Mutating a nanobody against a Vibrio nereis ABM domain protein

The target is an ABM domain-containing protein from Vibrio nereis: MVEMSSGLIKLKKGSEQAVANWKEVMSSRSDEVHDSMCAEEVHIESWFEIEVNGDTYLQWYMSADSIDKAVEIFHQSTKPIDKFHLEFLNEVAEEGVIVAKPIMNFIQ

The starting nanobody, numbered sequentially like the target: QVQLQESGGGLVQAGGSLRLSCAASGSSEVPDLMGWYRQAPGKQRELLASISKGGITYYADSVKDRFTISRDNAKNTVYLQINSLKPEDTAVYYCNSRDYEEWVITDEYWGQGTQVTVSS

Folding the sequences together gives this model.
Amino acid sequence: MVEMSSGLIKLKKGSEQAVANWKEVMSSRSDEVHDSMCAEEVHIESWFEIEVNGDTYLQWYMSADSIDKAVEIFHQSTKPIDKFHLEFLNEVAEEGVIVAKPIMNFIQ
Amino acid sequence: QVQLQESGGGLVQAGGSLRLSCAASGSSEVPDLMGWYRQAPGKQRELLASISKGGITYYADSVKDRFTISRDNAKNTVYLQINSLKPEDTAVYYCNSRDYEEWVITDEYWGQGTQVTVSS
Repeated sequence: MVEMSSGLIKLKKGSEQAVANWKEVMSSRSDEVHDSMCAEEVHIESWFEIEVNGDTYLQWYMSADSIDKAVEIFHQSTKPIDKFHLEFLNEVAEEGVIVAKPIMNFIQ
Repeated sequence: QVQLQESGGGLVQAGGSLRLSCAASGSSEVPDLMGWYRQAPGKQRELLASISKGGITYYADSVKDRFTISRDNAKNTVYLQINSLKPEDTAVYYCNSRDYEEWVITDEYWGQGTQVTVSS
């Protein structure tokens, strides 16, 4: 049984360098990212950048055994990569999140 | 506006026990995550234990056999039972609460701290 989640995080103006650093850190420490995903039972984690009406957002897509559990594990994690990721998101997020409602999920 | 009040600290002999309490007030909603941290002089603040709204617990390896975290959601209170205390446990103990929405923290609050002193 697999759940999915997607949503938008509006970026503060001037976040370009923080986003660039985050992309570099996550890519260079991909072994740690995969270990974190295993602990969260996340199977797919994708990040996108999208512009809407002059505002820039980060978009996530997650596929996991349980999205609620994955979120809970992430916020309780002491892994250095997860602390970095959480600090980054809190630094760049302007105000809250916009969460998509799951509608259909087709997995081969 | 959430306020956190710690209690239960004090002076105790090595091998003794204390029960720390942290009451959250100022909101009718139970925080998503509550935790206990400590900071000894000259050291960085370290996470000891945390407990989610649903009762899921985490313990740092250094304390997991001696410390127990619990929460009473009806009272908006979290507890830390700290047993078999050692002089190395001497520190200021802080309560923390966090609310989050998915991957982002929306609110975070800290208590003022309670001193725990363990004598040899």

All structures and outcomes here come from computer predictions of the interface, not from measurement.

Problem: Binder Ser50 hydrogen-bonds to target Gln76, Tyr58 touches target Thr78, Tyr100 meets target Val71 and His75, and Trp103 sits among target Trp60, Met62, Ala70, Val71 and Phe74. How do S50F, Y58N, Y100I and W103H alter recognition?

Solution: Predicted recognition worsens greatly, and the starting design stays the template for further mutants. No reliable binding pose emerges, so no single mutation can be blamed.

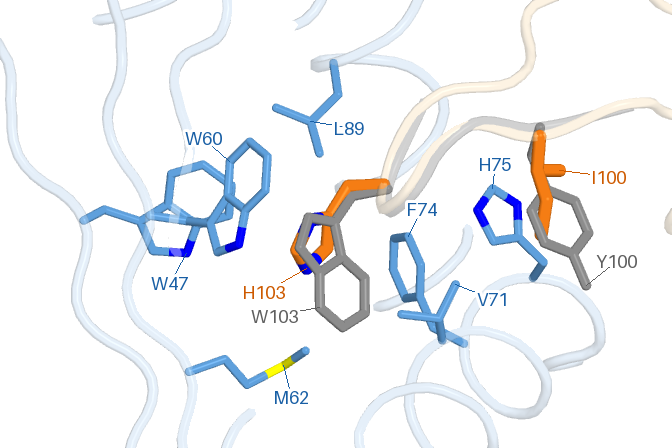
W103H and Y100I near target Trp60, Met62, Val71 and His75, with old side chains gray, new ones orange and target residues blue. Throughout, dashed lines are the polar contacts of just the one model drawn; the text follows the consensus of the predictions, so the two can differ.

Problem: Binder Ile51 grazes target Gln76, while Ile56 touches target Glu72 and has a backbone hydrogen bond to Gln76. Classify I51L, I56P, Y58F and W103G together as affinity-enhancing, affinity-reducing or neutral.

Solution: Strongly affinity-reducing, by prediction. Again the pose is uncertain. Glycine probably leaves a hydrophobic pocket empty, and proline may distort CDR2.

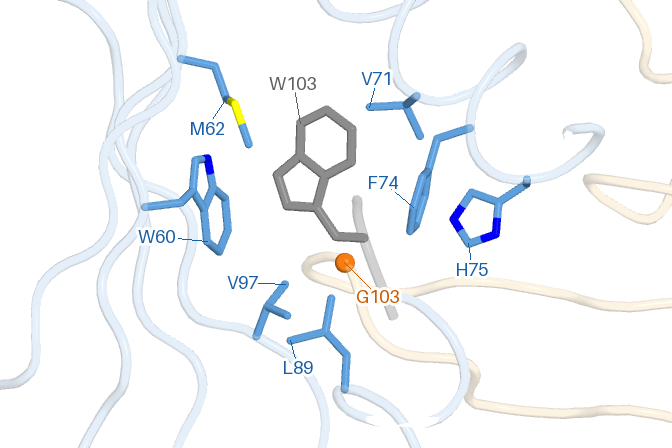
W103G, laid onto the template's pose, near target Trp60, Met62 and Phe74.

Problem: Binder Leu33 rests against target His75 and Gln76, and Tyr100 against Val71 and His75. Rate L33F with Y100L as positive, negative or null for affinity.

Solution: Very negative, most likely. Phe33 additionally reaches target Glu72, but Leu100 loses Val71. Position 100 may need a ring to span this stretch of helix.

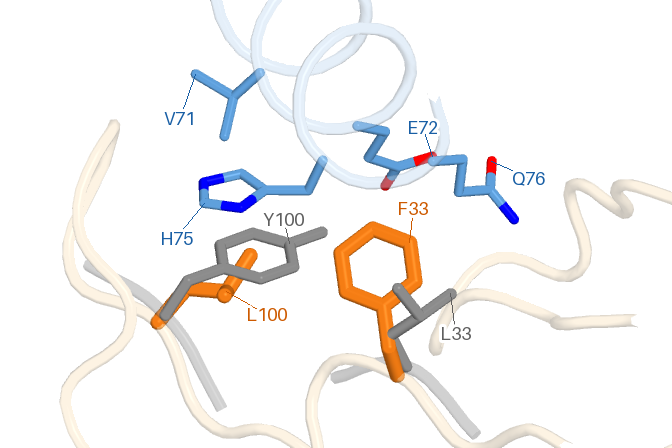
L33F and Y100L beside target Val71, Glu72, His75 and Gln76.

Problem: Binder Leu33 and Ser50 both engage target Gln76. How do L33F and S50Q alter recognition?

Solution: Modelled recognition worsens sharply. Phe33 again reaches target Glu72, while Gln50 loses the hydrogen bond and only skims Gln76. Larger side chains may crowd this spot.

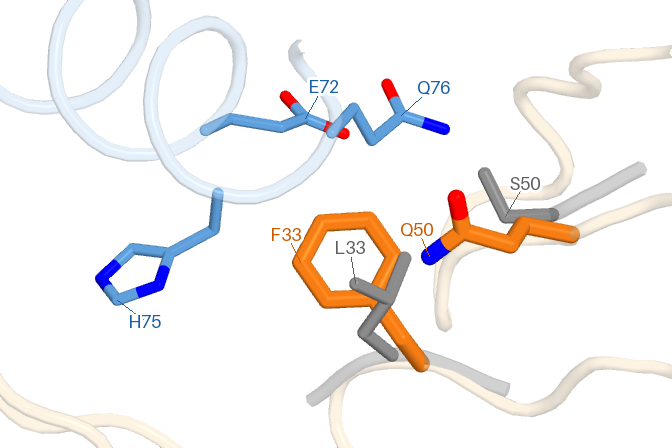
L33F and S50Q beside target Glu72, His75 and Gln76.

Problem: Binder Leu33 touches target His75 and Gln76, which Ile51 brushes. Classify L33S with I51L by its effect on affinity.

Solution: Predicted to be neutral, so the template stands. Ser33 gives up most of its contact, but binder Ser52, Gly54 and Ile56 gain contacts with target Gln76, Glu72 and Ile73 respectively, which may compensate.

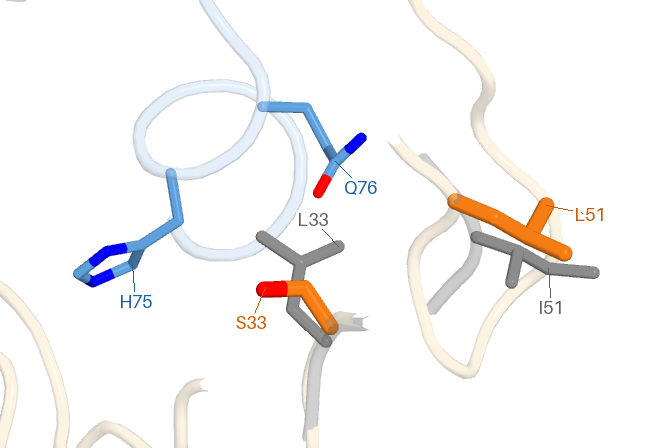
L33S and I51L beside target His75 and Gln76.

Problem: Binder Leu33, Ile56, Tyr58 and Tyr100 line the target from Val71 to Thr78. Rate L33V, I56L, Y58W and Y100S together for affinity.

Solution: Negative, by prediction. Leu56 adds contact with target Ile73 and Gln76, and Trp58 hydrogen-bonds to Thr78. However, Val33 loses target His75 and Ser100 loses Val71, which seems to outweigh the gains.

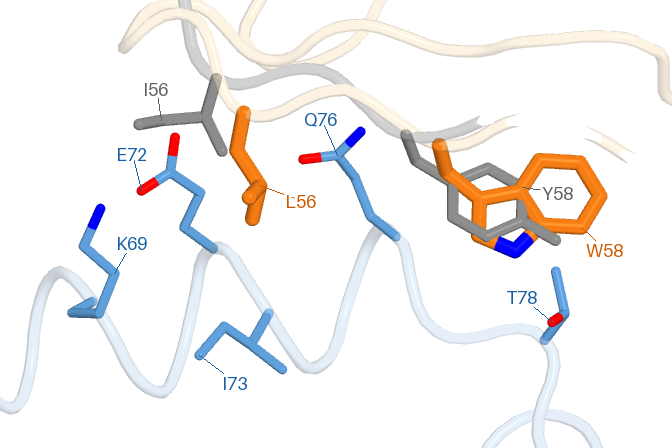
I56L and Y58W near target Glu72, Ile73, Gln76 and Thr78.

Problem: Binder Leu33 and Tyr100 share target His75, with Tyr100 also covering Val71. How do L33M and Y100H alter recognition?

Solution: Recognition is expected to worsen. Met33 keeps leucine's partners, but His100 loses target Val71. A smaller, more polar ring is probably a poorer match for valine.

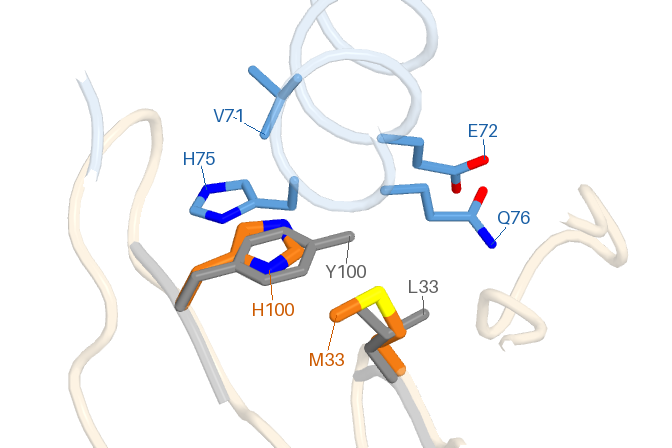
Y100H and L33M beside target Val71, His75 and Gln76.

Problem: Binder Ser52 hydrogen-bonds to target Glu72, and Trp103 fills the pocket by target Trp60, Met62 and Phe74. Classify S52T with W103G.

Solution: Affinity-reducing in the model. Thr52 touches target Glu72 and Gln76 without that bond, and Gly103 only skirts the pocket. Lost hydrophobic burial is the likelier cause.

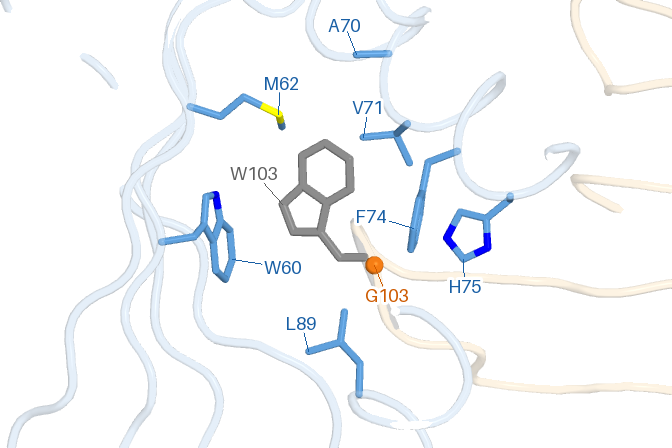
W103G near target Trp60, Met62, Phe74 and Leu89.

Problem: Binder Ile51, Ile56 and Tyr58 lie near target Glu72, Gln76 and Thr78. Ile105 touches target Leu86 and Asn90, with a backbone hydrogen bond to the latter. Rate I51L, I56L, Y58R and I105W for affinity.

Solution: Null, most likely, and the template is unchanged. Leu56 adds target Ile73, Arg58 moves from Thr78 to Gln76, and Trp105 keeps both neighbours but loses the bond. Gains and losses may cancel.

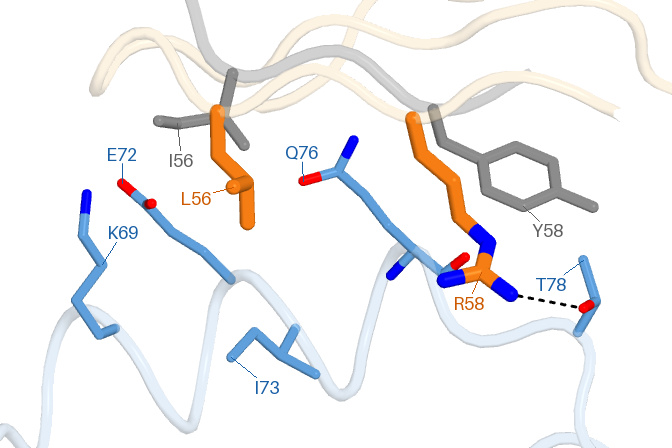
I56L and Y58R near target Glu72, Ile73, Gln76 and Thr78.

Problem: Binder Ser52 bonds to target Glu72, and Tyr100 covers target Val71 and His75. How do S52T and Y100F alter recognition?

Solution: Predicted recognition improves, and this mutant becomes the template. Thr52 keeps the hydrogen bond and adds target Gln76, while Phe100 adds Glu72. The backbone of binder Gly54 also bonds to Glu72, though Leu33 loses target His75 and Ile56 loses Glu72. Keeping the hydroxyl at 52 and the ring at 100, while making both greasier, plausibly gives a closer fit.

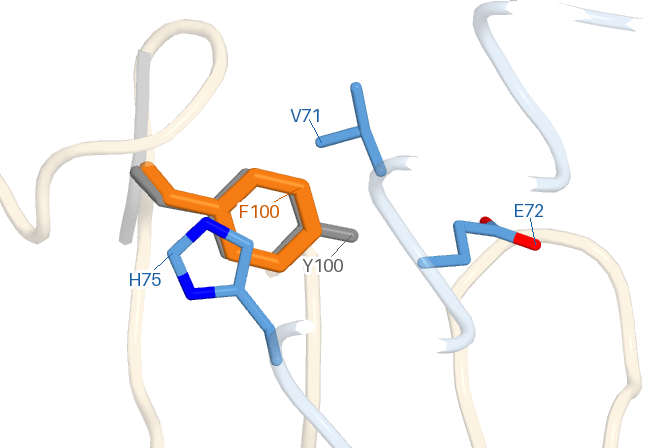
Y100F beside target Val71, Glu72 and His75.

Problem: Binder Thr52 hydrogen-bonds to target Glu72, and Glu101 touches target Val97. Classify T52K with E101R.

Solution: Predicted to be strongly affinity-reducing. Lys52 forms a salt bridge with target Glu72, and Arg101 bonds to the Val97 backbone. Yet binder Ser50 and Gly54 lose backbone hydrogen bonds, and Phe100 loses target Glu72. The long lysine may disturb more than its charge repays.

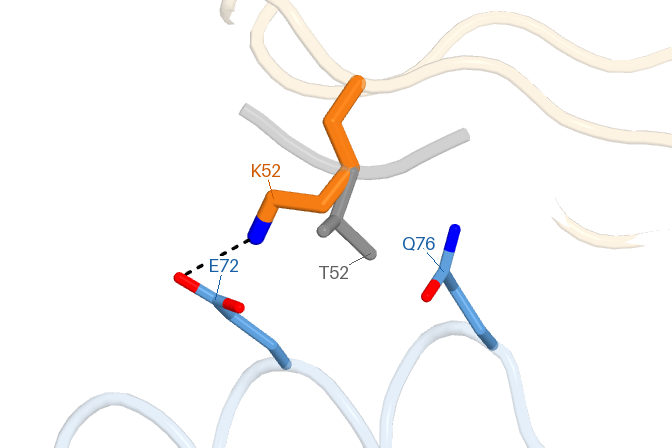
T52K beside target Glu72 and Gln76.

Problem: Binder Leu33 touches target Gln76, Phe100 spans Val71, Glu72 and His75, Trp103 fills the pocket, and Val104 meets target Ile9, Ala93 and Val97. Rate L33E, F100Y, W103H and V104I for affinity.

Solution: Very negative, by prediction. Glu33 hydrogen-bonds to target Gln76 and Ile104 meets Leu89 and Val97, but Tyr100 keeps only His75 and His103 loses Trp60 and Val71. Histidine is probably too small and polar for the pocket.

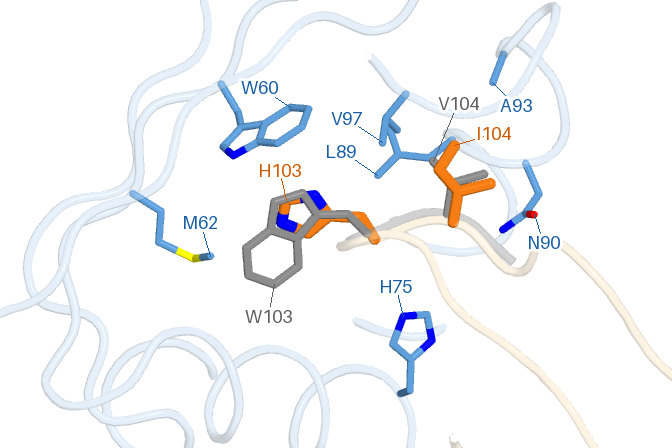
W103H and V104I near target Trp60, Met62, Leu89 and Val97.

Problem: Binder Ser50 hydrogen-bonds to target Gln76, including through backbone, and Glu101 touches target Val97. How do S50T and E101L alter recognition?

Solution: Computed recognition worsens. Leu101 adds target Val99, but Thr50 loses the backbone bond and binder Thr52 stops bonding to target Glu72. Even an extra methyl at 50 may unsettle this network.

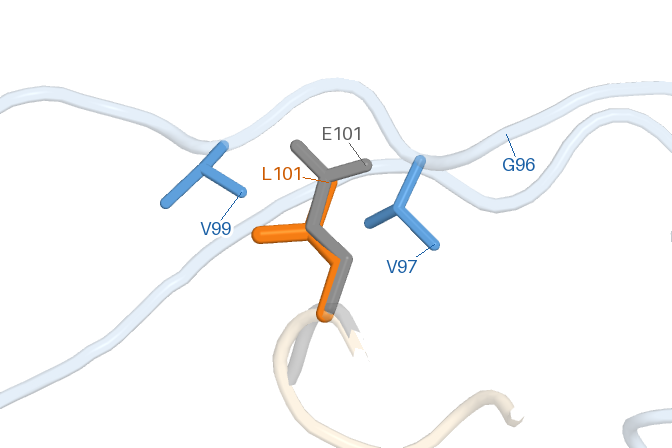
E101L beside target Gly96, Val97 and Val99.

Problem: Binder Val104 touches target Ile9, Ala93 and Val97, and Ile105 touches target Leu86 and Asn90. Classify V104I with I105L.

Solution: Affinity-enhancing in the model, making this the template. Ile104 shifts to target Leu89, Leu105 retains only the backbone bond to Asn90, and binder Ile56 gains target Ile73. These sparser contacts do not explain the improvement.

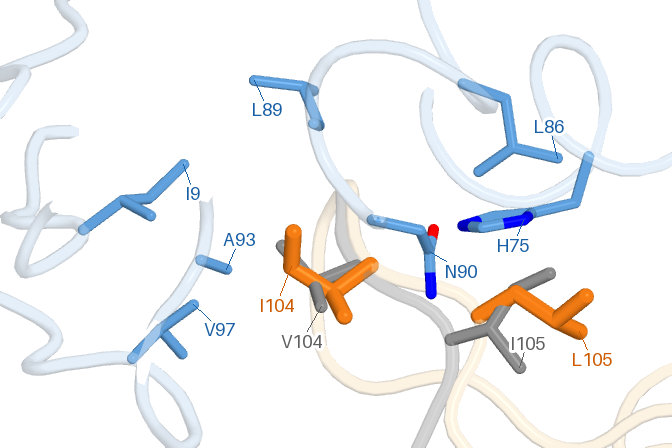
V104I and I105L near target Leu86, Leu89, Asn90 and Val97.

Problem: Binder Ser50, Thr52 and Leu105 hydrogen-bond to target Gln76, Glu72 and Asn90 respectively, and Phe100 spans target Val71, Glu72 and His75. Rate S50L, T52L, F100Y and L105A for affinity.

Solution: Very negative, most likely. The model finds no convincing pose. Leucines cannot replace the hydroxyls at 50 and 52, which may contribute.

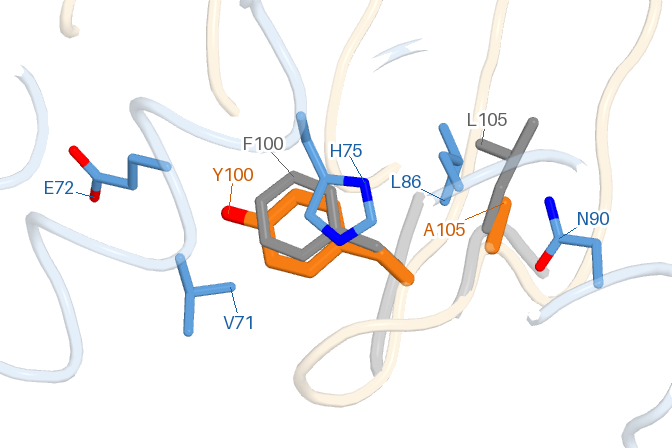
F100Y and L105A near target Val71, His75, Leu86 and Asn90.

Problem: Binder Gly54 and Leu105 make backbone bonds to target Glu72 and Asn90. Glu102 touches target Trp60, Val97 and Val99, with Trp103 in the pocket alongside. How do G54S, E102M, W103F and L105I alter recognition?

Solution: Predicted recognition improves, and this mutant is the new template. Ser54 adds a side-chain hydrogen bond to target Glu72. Met102 meets target Trp60, Ile67 and Val71, a nonpolar patch that should suit it better than glutamate. Phe103 keeps target Trp60, Met62 and Phe74, reaches Trp47 and Leu89, and gains a backbone bond to Asn90. Ile105 regains target Leu86. The credit cannot be divided among them.

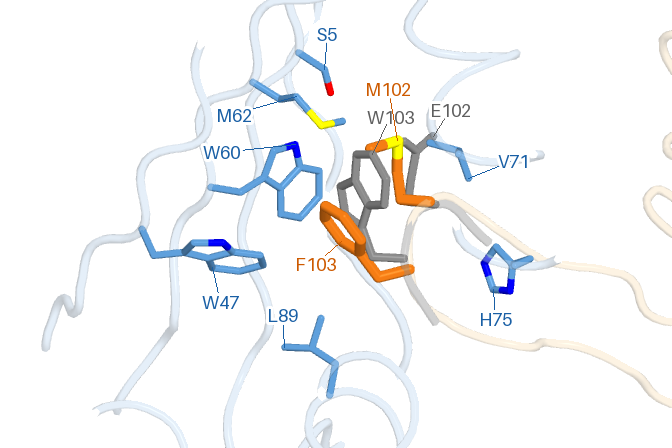
W103F and E102M near target Trp47, Trp60, Met62, Val71 and Leu89.

Problem: Binder Leu33, Thr52 and Phe100 hold the target helix around Glu72 and His75, while Ile105 meets target Leu86 and Asn90. Classify L33V, T52V, F100L and I105A.

Solution: Expected to be strongly affinity-reducing. Val33 has no lasting contact, Val52 cannot hydrogen-bond to target Glu72, Leu100 loses Glu72, and Ala105 leaves Leu86 and Asn90. Both helices are probably held more loosely.

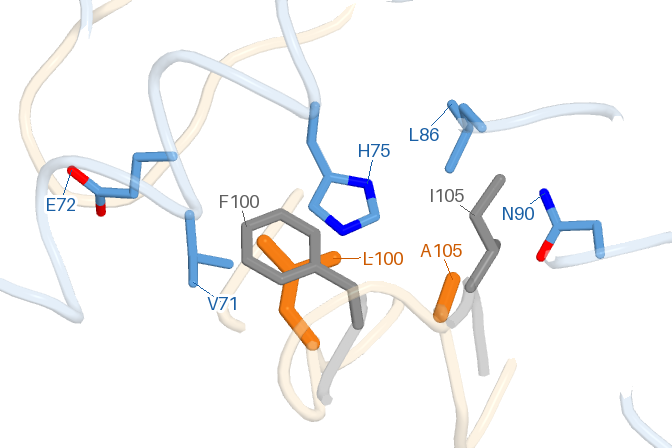
F100L and I105A near target Glu72, His75, Leu86 and Asn90.

Problem: Binder Arg98 grazes target His75 and Leu86, Phe100 spans Val71, Glu72 and His75, and Met102 and Phe103 occupy the hydrophobic area around target Trp60. Rate R98I, F100Y, M102E and F103G for affinity.

Solution: Very negative, by prediction. Ile98 drops out of contact, Tyr100 loses target Glu72, and Glu102 keeps only Trp60. Gly103 makes backbone bonds to target His75 and Asn90, which apparently cannot make up for an empty pocket.

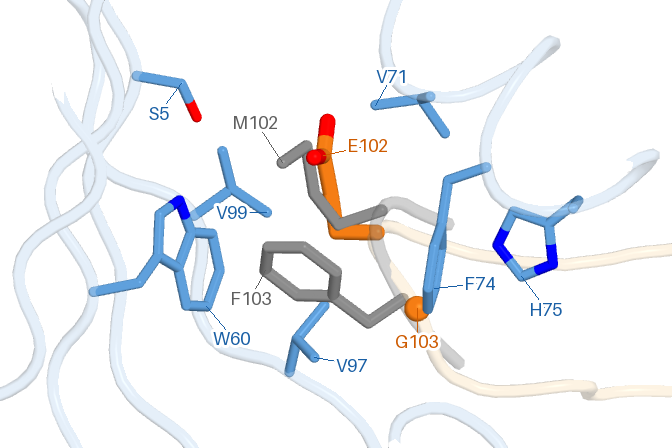
F103G and M102E near target Trp60, Val71, Phe74 and His75.

Problem: Binder Ser28 and Glu29 make no persistent contact, Arg98 is marginal, and Met102 touches target Trp60, Ile67 and Val71. How do S28D, E29K, R98I and M102Y alter recognition?

Solution: Predicted recognition is about unchanged, and the template stays. Positions 28, 29 and 98 sit clear of the target. Tyr102 trades target Val71 for Val99 and keeps the backbone bond to His75, suggesting that a ring can serve here too.

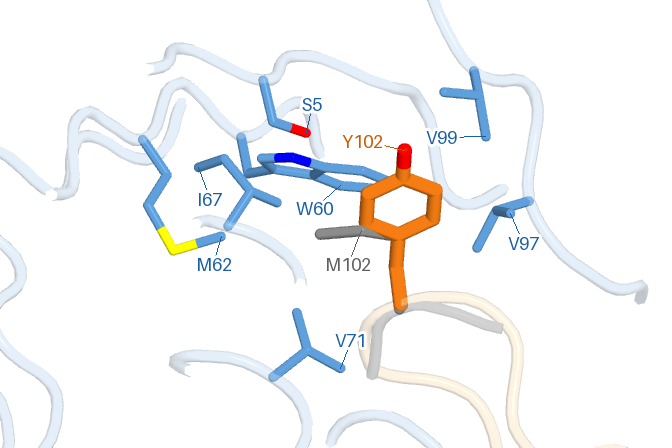
M102Y near target Trp60, Ile67, Val71 and Val99.

The best design carries S52T, G54S, Y100F, E102M, W103F and V104I, and has a confidently modelled interface predicted to be far better than the start: QVQLQESGGGLVQAGGSLRLSCAASGSSEVPDLMGWYRQAPGKQRELLASITKSGITYYADSVKDRFTISRDNAKNTVYLQINSLKPEDTAVYYCNSRDFEMFIITDEYWGQGTQVTVSS

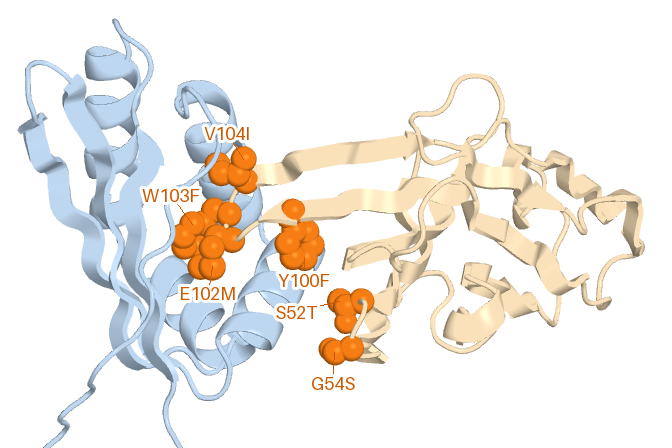
The final complex, with the target pale blue, the binder pale orange and side chains that differ from the start as orange spheres.

The predictions favor hydrophobic CDR3 side chains against this target: phenylalanine at 103 in the pocket of target Trp47, Trp60, Met62, Phe74 and Leu89, methionine or tyrosine at 102 by Ile67, and phenylalanine at 100 across Val71, Glu72 and His75. Isoleucine at 104 and a sizeable nonpolar residue at 105 suit the target helix bearing Leu86 and Asn90. In CDR2 they favor small hydroxyl side chains, with Ser50 bonding to target Gln76 and Thr52 and Ser54 to target Glu72.

They disfavor glycine or histidine at 103, nonaromatic residues or histidine at 100, alanine at 105, phenylalanine at 33, anything larger than serine at 50, and losing the hydroxyl at 52. Because mutations always came in groups, each preference is an inference.